Reviewing an antibody Fv against an ascorbate-specific PTS EIIA component

The starting design was an antibody Fv, a pair of heavy and light variable domains, modelled against the ascorbate-specific PTS system EIIA component from Weissella. Every structure and every change in binding described here was predicted by computation, and none was observed experimentally. Residues are numbered sequentially along each chain, not by an antibody numbering scheme.

Target: MLKKLLNEKTIQISDDLFDRKDWRKAITVAAQPLLEECVIKSTYVEAMIKNVEEAGPYINIGPKIALAHAKSSNDVNQVGISLLKTNSAVDLVNAEHPVTLWFVLAAPDDTSHLKLLQELTQLLMDKDLLLQLNEASTIRAIADIIESVNIK

Starting design: VH: QVQLVESGGGVVQPGRSLRLSCAASGFTLNLYSLHWVRQAPGKGLEWVAIIRFLWDIKYYADSVKGRFTISRDNSKNTLHLQMNSLRAEDTAIYYCARYIGIIPFFPGLGGLDVWGQGTTVTVSS VL: QSVLTQPPSVSEAPRQRVTISCSGSSSNIGGQIVNWYQQFPGKAPKLLIYYNNKRPSGVSDRFSGSKSGTSASLAISGLQSEDEAYYYCAAFDGSRFEYVFGGGTKLTVL

Predicted starting complex, target first:
């Protein structure tokens, strides 16, 4: 499931430097492939940003890794995931939470994404794969790493 | 049966160190985030520290930061709390607890489902 | 001085209903899951309510949880003498990156 949804269409590498404090732009850009494929509506992007504004940088799930997510709603048409890798770290809310890997997760209900999350967990637990993701310089290199995840 | 058992409590003088252990049975520690929570005599629960299953990321309450270290030994299925520079305010029952959540790498989407019975630490001159 | 605010005590007659309030902020209760713990004297805490309003196996349906805005509530219906305990709300705080407890509420059944 992960390699079907996270592919060359939904993976991006930033070719511009964001302002280090512009985490709202990072989430918005990370969500763009899902908007273009009609997986989500723009109100889902607004909801993800509002959640961080209100609850703090809780989406910082690991070293330089964020997983943006909002409550399931009519704003989501199907399960989707995207990844933005930024060339330089962008501070999520404050300087204690620098991020370079921006995942966006969307699900139309509370259960349809569970298998995707299990597969994503396999990737995130593998320190060597995460090091490769951080060093990758092309979208295809990132896609190859995602395709190499052994899913049981 | 899933179980946590704390040990290593005792009476110590201020400024000394103590090492608490928490033995897990019925589950594998490295698949869960684990917490220490303490309770001073006659007081409420106070969160102390977490070690997350993802990358063993550690967070501490401000009251213990720099003095306490949480760790785990996966080969012995045990959790530890190294407590240095102990103060009278550290006097409490110390519990270890297992965190379980629907999305295991989000720190805010779960709760503490299994608790040990606690071990008592008394810091007095 | 707890991050989450609870009344120190509540009391009510047997078979009646009581609610215990828990007040926080957008960084904890507002944006995160609220849990409730029950603690009898001399015993370890026990998970009573998780994920705002769900009950673990073995917890009576007389206990219910709810959350609205930055506040949460535990309701106990059909009060029994064995419900006398301390009750704690808890949540993760996304700005502190810490798990936080309320000060606790002592329930007395009159």
């Amino acid at each position: 499931m992960l390699k079907k949804l996270l592919n060359e269409k939904t993976i991006q590498i930033s070719d511009d430097l964001f302002d280090r404090k512009d985490w709202r732009k990072a989430i918005t850009v990370a969500a763009q492939p899902l908007l273009e494929e009609c997986v989500i509506k723009s109100t889902y992007v607004e909801a993800m940003i509002k959640n961080v504004e209100e609850a703090g940088p809780y989406i910082n799930i690991g070293p330089k890794i964020a997983l943006a997510h909002a409550k399931s709603s009519n704003d989501v048409n199907q399960v989707g995931i995207s990844l933005l890798k930024t060339n330089s770290a962008v501070d999520l809310v404050n300087a204690e939470h620098p991020v370079t890997l921006w995942f966006v997760l969307a699900a139309p209900d509370d259960t349809s994404h569970l298998k995707l999350l299990q597969e994503l967990t396999q990737l995130l637990m593998d320190k060597d794969l995460l090091l490769q993701l951080n060093e990758a310089s092309t979208i295809r290199a990132i896609a190859d790493i995602i395709e190499s995840v052994n899913i049981k | 049966q899933v179980q946590l058992v704390e040990s290593g409590g005792g009476v110590v003088q201020p400024g000394r160190s103590l090492r608490l252990s928490c033995a897990a049975s019925g589950f594998t520690l490295n698949l869960y985030s684990l917490h220490w929570v303490r309770q001073a005599p006659g007081k409420g629960l106070e969160w102390v520290a977490i070690i997350r299953f993802l990358w063993d990321i550690k967070y501490y309450a401000d009251s213990v930061k720099g003095r306490f270290t949480i760790s785990r030994d996966n080969s012995k299925n045990t959790l530890h709390l190294q407590m240095n520079s102990l103060r009278a305010e550290d006097t409490a029952i110390y519990y270890c607890a297992r965190y379980i959540g629907i999305i295991p790498f989000f720190p805010g989407l779960g709760g503490l489902d299994v608790w040990g019975q606690g071990t008592t630490v008394t810091v007095s001159s | 001085q707890s991050v989450l605010t609870q009344p120190p005590s509540v009391s009510e007659a047997p078979r009646q209903r009581v609610t215990i309030s828990c007040s926080g902020s957008s960084s904890n209760i507002g944006g995160q899951i609220v849990n409730w713990y029950q603690q009898f004297p001399g015993k370890a805490p026990k998970l009573l309510i998780y994920y705002n309003n769900k009950r673990p196996s073995g917890v009576s349906d007389r206990f219910s949880g709810s959350k609205s805005g930055t506040s949460a509530s535990l309701a106990i219906s059909g009060l029994q003498s064995e419900d006398e305990a301390y009750y704690y709300c808890a949540a993760f705080d996304g700005s502190r990156f810490e798990y936080v407890f309320g000060g606790g509420t002592k329930l007395t059944v009159l």

The heavy chain covered a largely hydrophobic surface. From CDR-H3, heavy Phe105 lay among target Ile61, Leu67, Leu117, Leu120, Thr121 and Leu124, flanked by heavy Ile103 and Phe106. In CDR-H2, heavy Phe53, Leu54 and Trp55 lined the target helix around Leu124 and Met125, while heavy Arg52 hydrogen-bonded to the backbone of target Ile61. The light chain sat alongside, with light Ser26 and Ser27 at a helix end formed by target Glu54 and Ala55, and light Phe97 against target Pro57, Tyr58 and His97. Each step was made on the working design, the best so far, and compared with it.

The first step, heavy Phe105→Thr, made the modelled interaction much weaker. The variant could not be placed on the target with confidence, so there were no new contacts to read. The phenyl ring had occupied a leucine-rich hollow, and threonine, short and partly polar, probably left too much of that space empty. The starting design was retained.

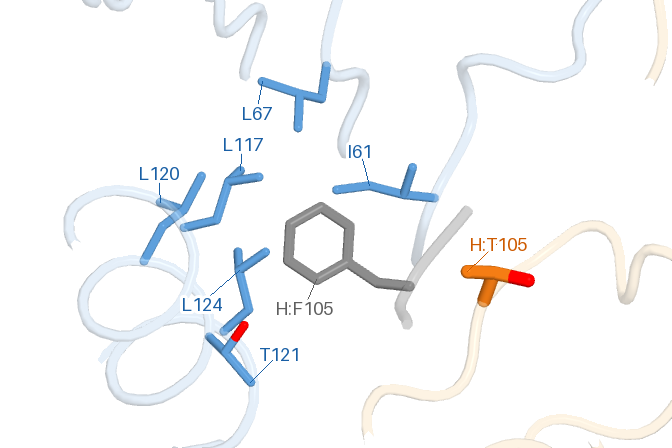
Heavy Phe105→Thr laid onto the earlier pose near target Ile61, Leu67, Leu117, Leu120, Thr121 and Leu124, with the old side chain gray, the new one orange and target residues blue. Dashes in these pictures mark polar contacts in a single prediction; the text goes by what most predictions agree on, which may be fewer bonds.

With heavy Phe105→Leu, predicted affinity was higher. Leucine kept the contacts with target Ile61, Leu120, Thr121 and Leu124 but no longer reached Leu67 or Leu117. Since it did better while touching less, fit may have mattered more than coverage: leucine is long and nonpolar enough to enter the hollow, yet easier to accommodate than a rigid ring. This variant became the working design.

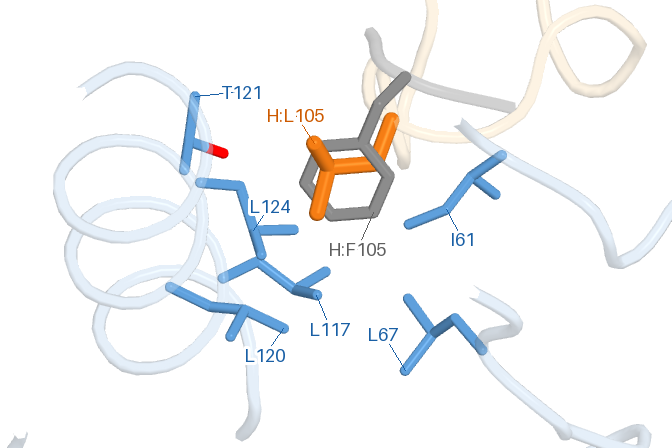
Heavy Phe105→Leu among target Ile61, Leu67, Leu117, Leu120, Thr121 and Leu124.

Heavy Trp55→Val and light Phe97→Glu, made together, were expected to hurt binding severely, and no reliable pose emerged. The tryptophan had hydrogen-bonded to the backbone of target Leu124 and rested against Lys127 and Leu130, whereas valine has neither that reach nor a side-chain donor. Glutamate put a charge where a phenyl ring had met target Pro57, Tyr58 and His97. Either mutation could have been responsible, and both were dropped.

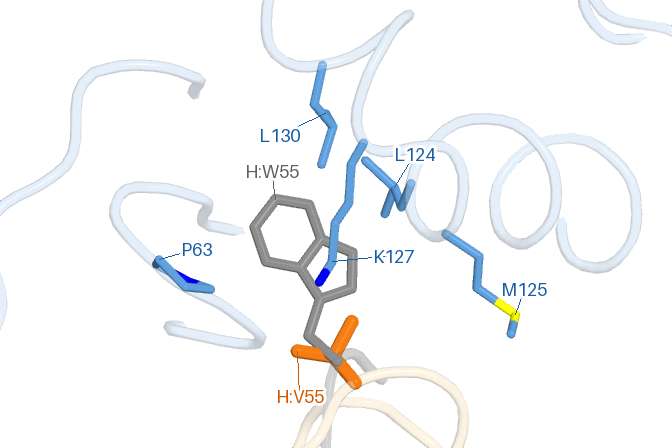
Heavy Trp55→Val laid onto the earlier pose, beside target Pro63, Leu124, Met125, Lys127 and Leu130.

Light Phe97→Tyr on its own gave a much lower predicted affinity. No dependable pose was found, although the mutation only added a hydroxyl to the ring lying against target Pro57, Tyr58 and His97. That polar group may have lacked room or a hydrogen-bond partner, but there was no trustworthy structure to check. Phenylalanine stayed.

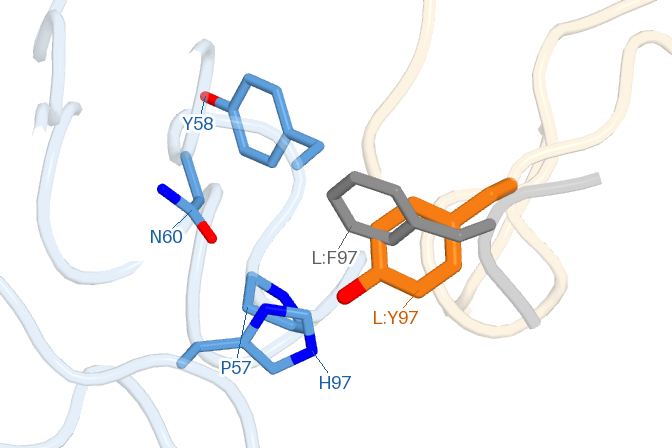
Light Phe97→Tyr with target Pro57, Tyr58, Asn60 and His97.

The modelled interaction was also far weaker after light Phe97→Gln, again without a credible placement. Glutamine swapped the flat nonpolar face for a flexible amide, which is costly to bury. Taken with tyrosine, this suggested that the proline and aromatic rings of this target patch preferred a partner with no polar group. The working design was unchanged.

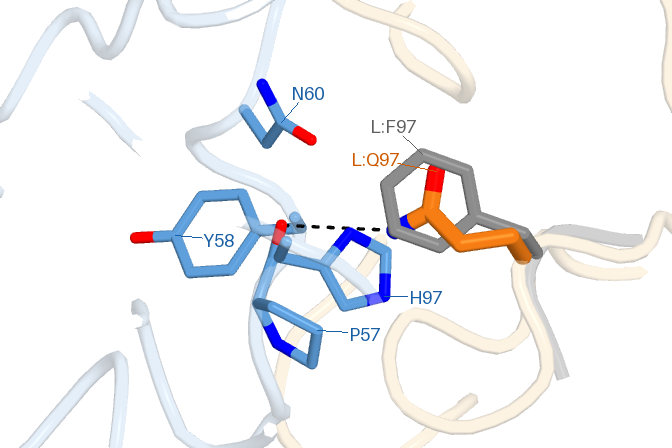
Light Phe97→Gln with target Pro57, Tyr58, Asn60 and His97.

Pairing heavy Trp55→Val with light Gly94→Lys lowered predicted affinity sharply and left the pose unresolved. The glycine had only grazed the target from Ala55 to Tyr58, and a long charged side chain might have crowded that stretch or strained CDR-L3. Valine once more removed the tryptophan's packing and hydrogen bond. That shared loss cast suspicion on it, but it was never tested alone. Neither mutation was kept.

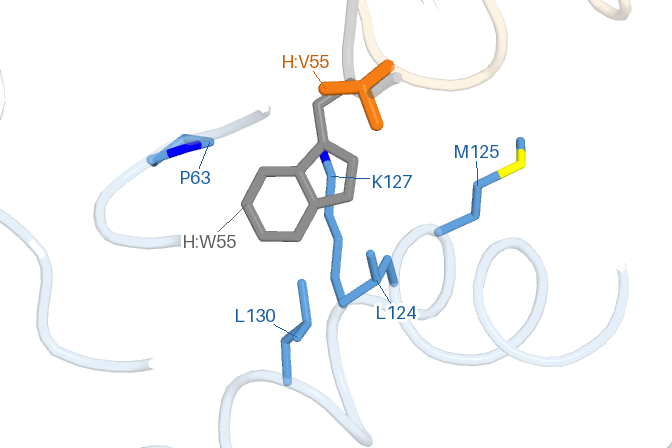
Heavy Trp55→Val on the earlier design's pose, with target Pro63, Leu124, Met125, Lys127 and Leu130.

Light Ser95→Arg was expected to help binding. Serine had made only slight contact with target Ala55 and Pro57, while arginine packed against Gly56 and hydrogen-bonded to the backbone of Glu53. Backbone carbonyls at the end of a helix often lack partners, and a long, positively charged donor suits them well. That backbone bond seemed the likeliest explanation, as no salt bridge to the glutamate side chain appeared. The arginine was carried forward.

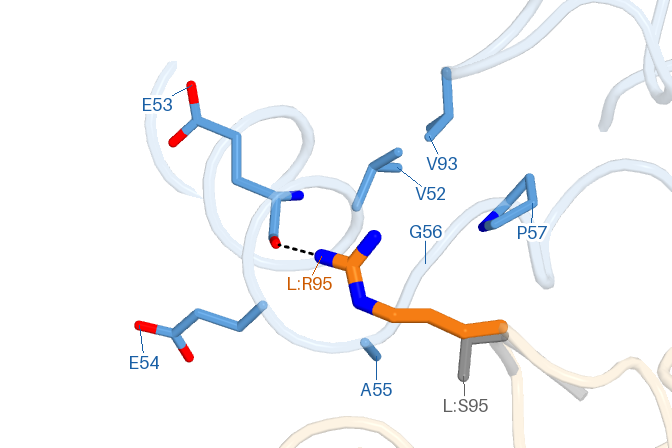
Light Ser95→Arg beside target Val52, Glu53, Glu54, Ala55, Gly56, Pro57 and Val93.

Light Phe92→Tyr weakened the modelled interaction. Both rings merely brushed target Tyr58, and the added hydroxyl gained no bond to the target. Elsewhere, light Ser26 lost its packing against target Glu54, hinting at a small shift of the light chain, but the contacts did not clearly explain the result. The mutation was discarded.

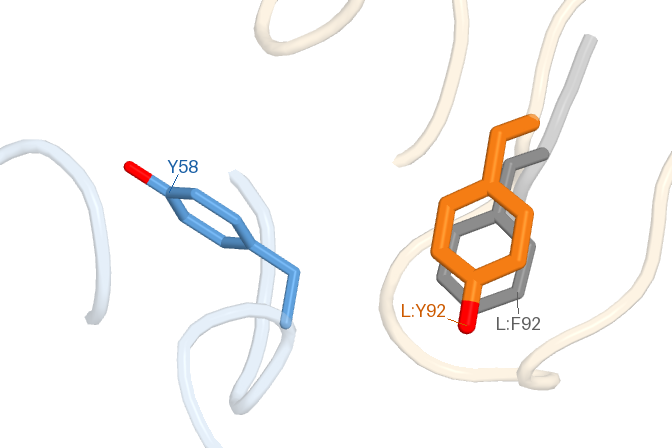
Light Phe92→Tyr next to target Tyr58.

For heavy Gly108→Tyr combined with light Gln32→Phe, predicted affinity rose. The glycine had made no lasting contact, but the tyrosine packed against target Tyr58 and hydrogen-bonded to His69. Light Phe32 kept the glutamine's contact with Tyr58 and added Ala55. Enclosing target Tyr58 with rings from both chains plausibly outweighed the contacts lost elsewhere: heavy Phe53 with target Thr121, heavy Leu105 with Leu124, and light Ser26 with Glu54. Both mutations joined the working design, their separate contributions unknown.

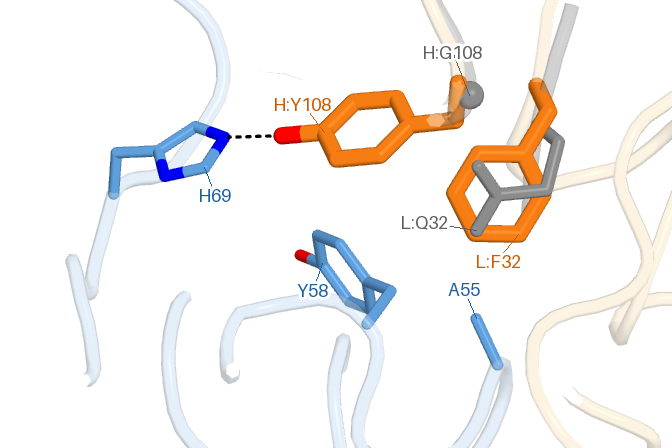
Light Gln32→Phe and heavy Gly108→Tyr around target Ala55, Tyr58 and His69.

Heavy Trp55→Phe together with heavy Phe106→Trp was expected to hurt a great deal. Tryptophan 55 had by then spread across target Ile61, Gly62, Pro63, Ile65 and Leu124. Phenylalanine kept part of that surface and reached Leu130, but lost Ile61 and Leu124, including the backbone hydrogen bond that needs the indole NH. At heavy 106, tryptophan gained a hydrogen bond to target His69 but gave up Ile61 and Leu117. Heavy Leu105 also came away from target Ile61, although heavy Arg52 and Leu54 picked up packing on Ile61 and Leu124, respectively. The central hydrophobic fit had probably been disturbed, by either mutation or both, and the pair was rejected.

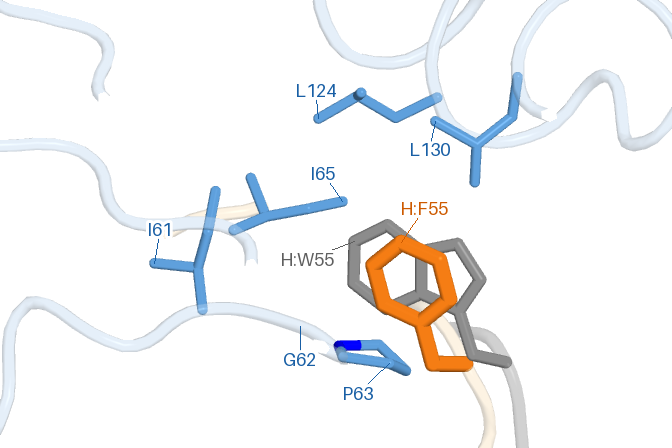
Heavy Trp55→Phe with target Ile61, Gly62, Pro63, Ile65, Leu124 and Leu130.

Heavy Leu105→Phe, a return to the starting residue, lowered predicted affinity. The ring kept target Ile61 and Thr121 and exchanged Leu120 for Leu124. That trade explained little by itself, but leucine had now outperformed phenylalanine in two backgrounds, supporting the idea that its shape suited the hollow better. Leucine remained.

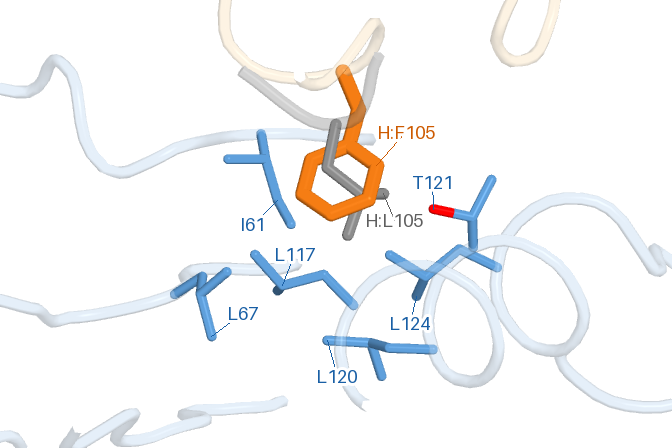
Heavy Leu105→Phe among target Ile61, Leu67, Leu117, Leu120, Thr121 and Leu124.

The modelled interaction grew stronger with heavy Ile57→Leu and heavy Gly111→Tyr. Leucine lay against target Gly62 just as isoleucine had, and neither residue at heavy 111 held a contact with the target. The visible gain was elsewhere, where heavy Pro107 settled against target Ile61. A subtle adjustment of CDR-H3 was possible, but the contacts established neither the cause nor which mutation mattered. Both were carried forward.

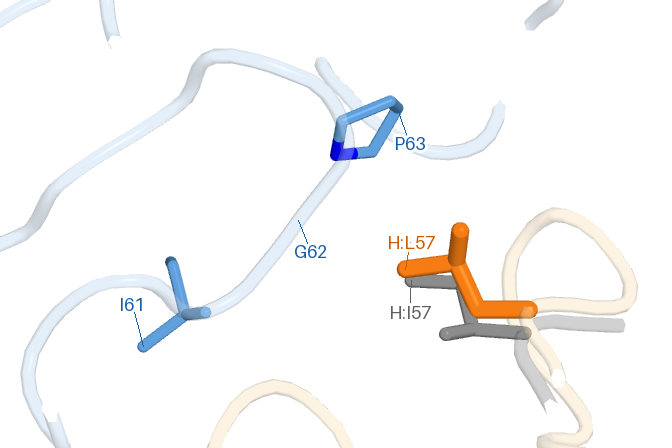
Heavy Ile57→Leu beside target Ile61, Gly62 and Pro63.

Heavy Phe106→Leu with light Gly31→Asn left predicted affinity about the same. Phenylalanine had packed against target Ile61, Leu67, His69 and Leu117, whereas leucine lost His69 and only skimmed the others. The asparagine made a new contact with target Ala55, but light Ser27 lost its own contact there. The mutations might have been individually neutral or might have offset each other. Neither was adopted.

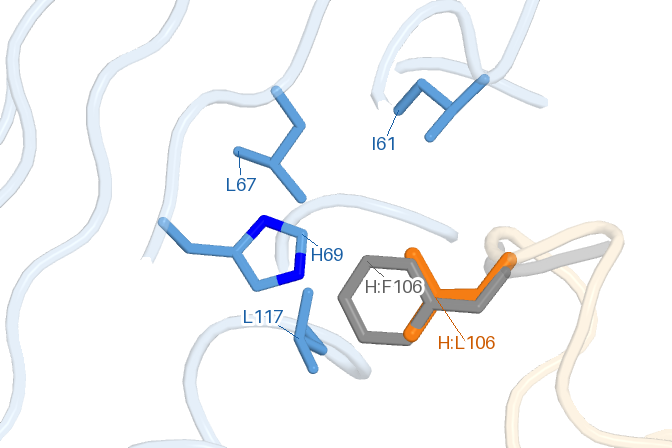
Heavy Phe106→Leu, from the paired variant, with target Ile61, Leu67, His69 and Leu117.

Heavy Phe106→Leu alone also made little difference to the modelled interaction. Leucine lightly touched target Ile61 and Leu67, while light Phe97 gained a contact with target Asn60. The ring's broader packing therefore appeared dispensable, and there was no need to suppose that light Asn31 had been compensating for it. The working design kept phenylalanine.

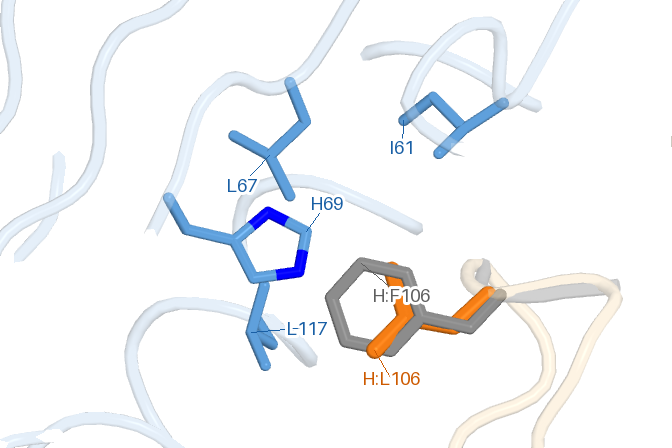
Heavy Phe106→Leu as a single mutation, with target Ile61, Leu67, His69 and Leu117.

The best design overall carried heavy Ile57→Leu, Phe105→Leu, Gly108→Tyr and Gly111→Tyr, along with light Gln32→Phe and Ser95→Arg. Its predicted affinity was far higher than that of the start, and its interface was modelled with confidence. In that model, light Arg95 hydrogen-bonded to the backbone of target Glu53, Glu54 and Ala55. Heavy Tyr108 still packed against target Tyr58, though its bond to His69 had not persisted.

Final design: VH: QVQLVESGGGVVQPGRSLRLSCAASGFTLNLYSLHWVRQAPGKGLEWVAIIRFLWDLKYYADSVKGRFTISRDNSKNTLHLQMNSLRAEDTAIYYCARYIGIIPLFPYLGYLDVWGQGTTVTVSS VL: QSVLTQPPSVSEAPRQRVTISCSGSSSNIGGFIVNWYQQFPGKAPKLLIYYNNKRPSGVSDRFSGSKSGTSASLAISGLQSEDEAYYYCAAFDGRRFEYVFGGGTKLTVL

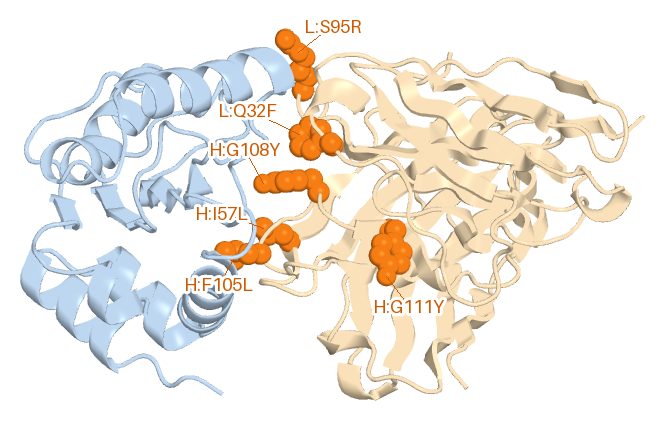
The whole final complex, with the target pale blue, the binder pale orange and side chains that differ from the start shown as orange spheres.

Overall, the predictions favored well-fitted nonpolar packing around target Ile61 and Tyr58, supported by hydrogen bonds to the target backbone. On the heavy chain, they favored leucine at 105 over phenylalanine and especially over threonine, while 106 accepted phenylalanine or leucine. They supported keeping Trp55 with its bond to target Leu124, although every replacement came with a second mutation. Heavy Arg52 held the backbone of target Ile61 in both the starting and final models but was never varied. On the light chain, they favored phenylalanine at 97 and arginine at 95, reaching the helix end. Heavy Tyr108 with light Phe32 was favored as a pair, as was heavy Leu57 with Tyr111. The changes they most clearly argued against were a small polar residue at heavy 105, a hydroxyl or amide at light 97, and an added hydroxyl at light 92.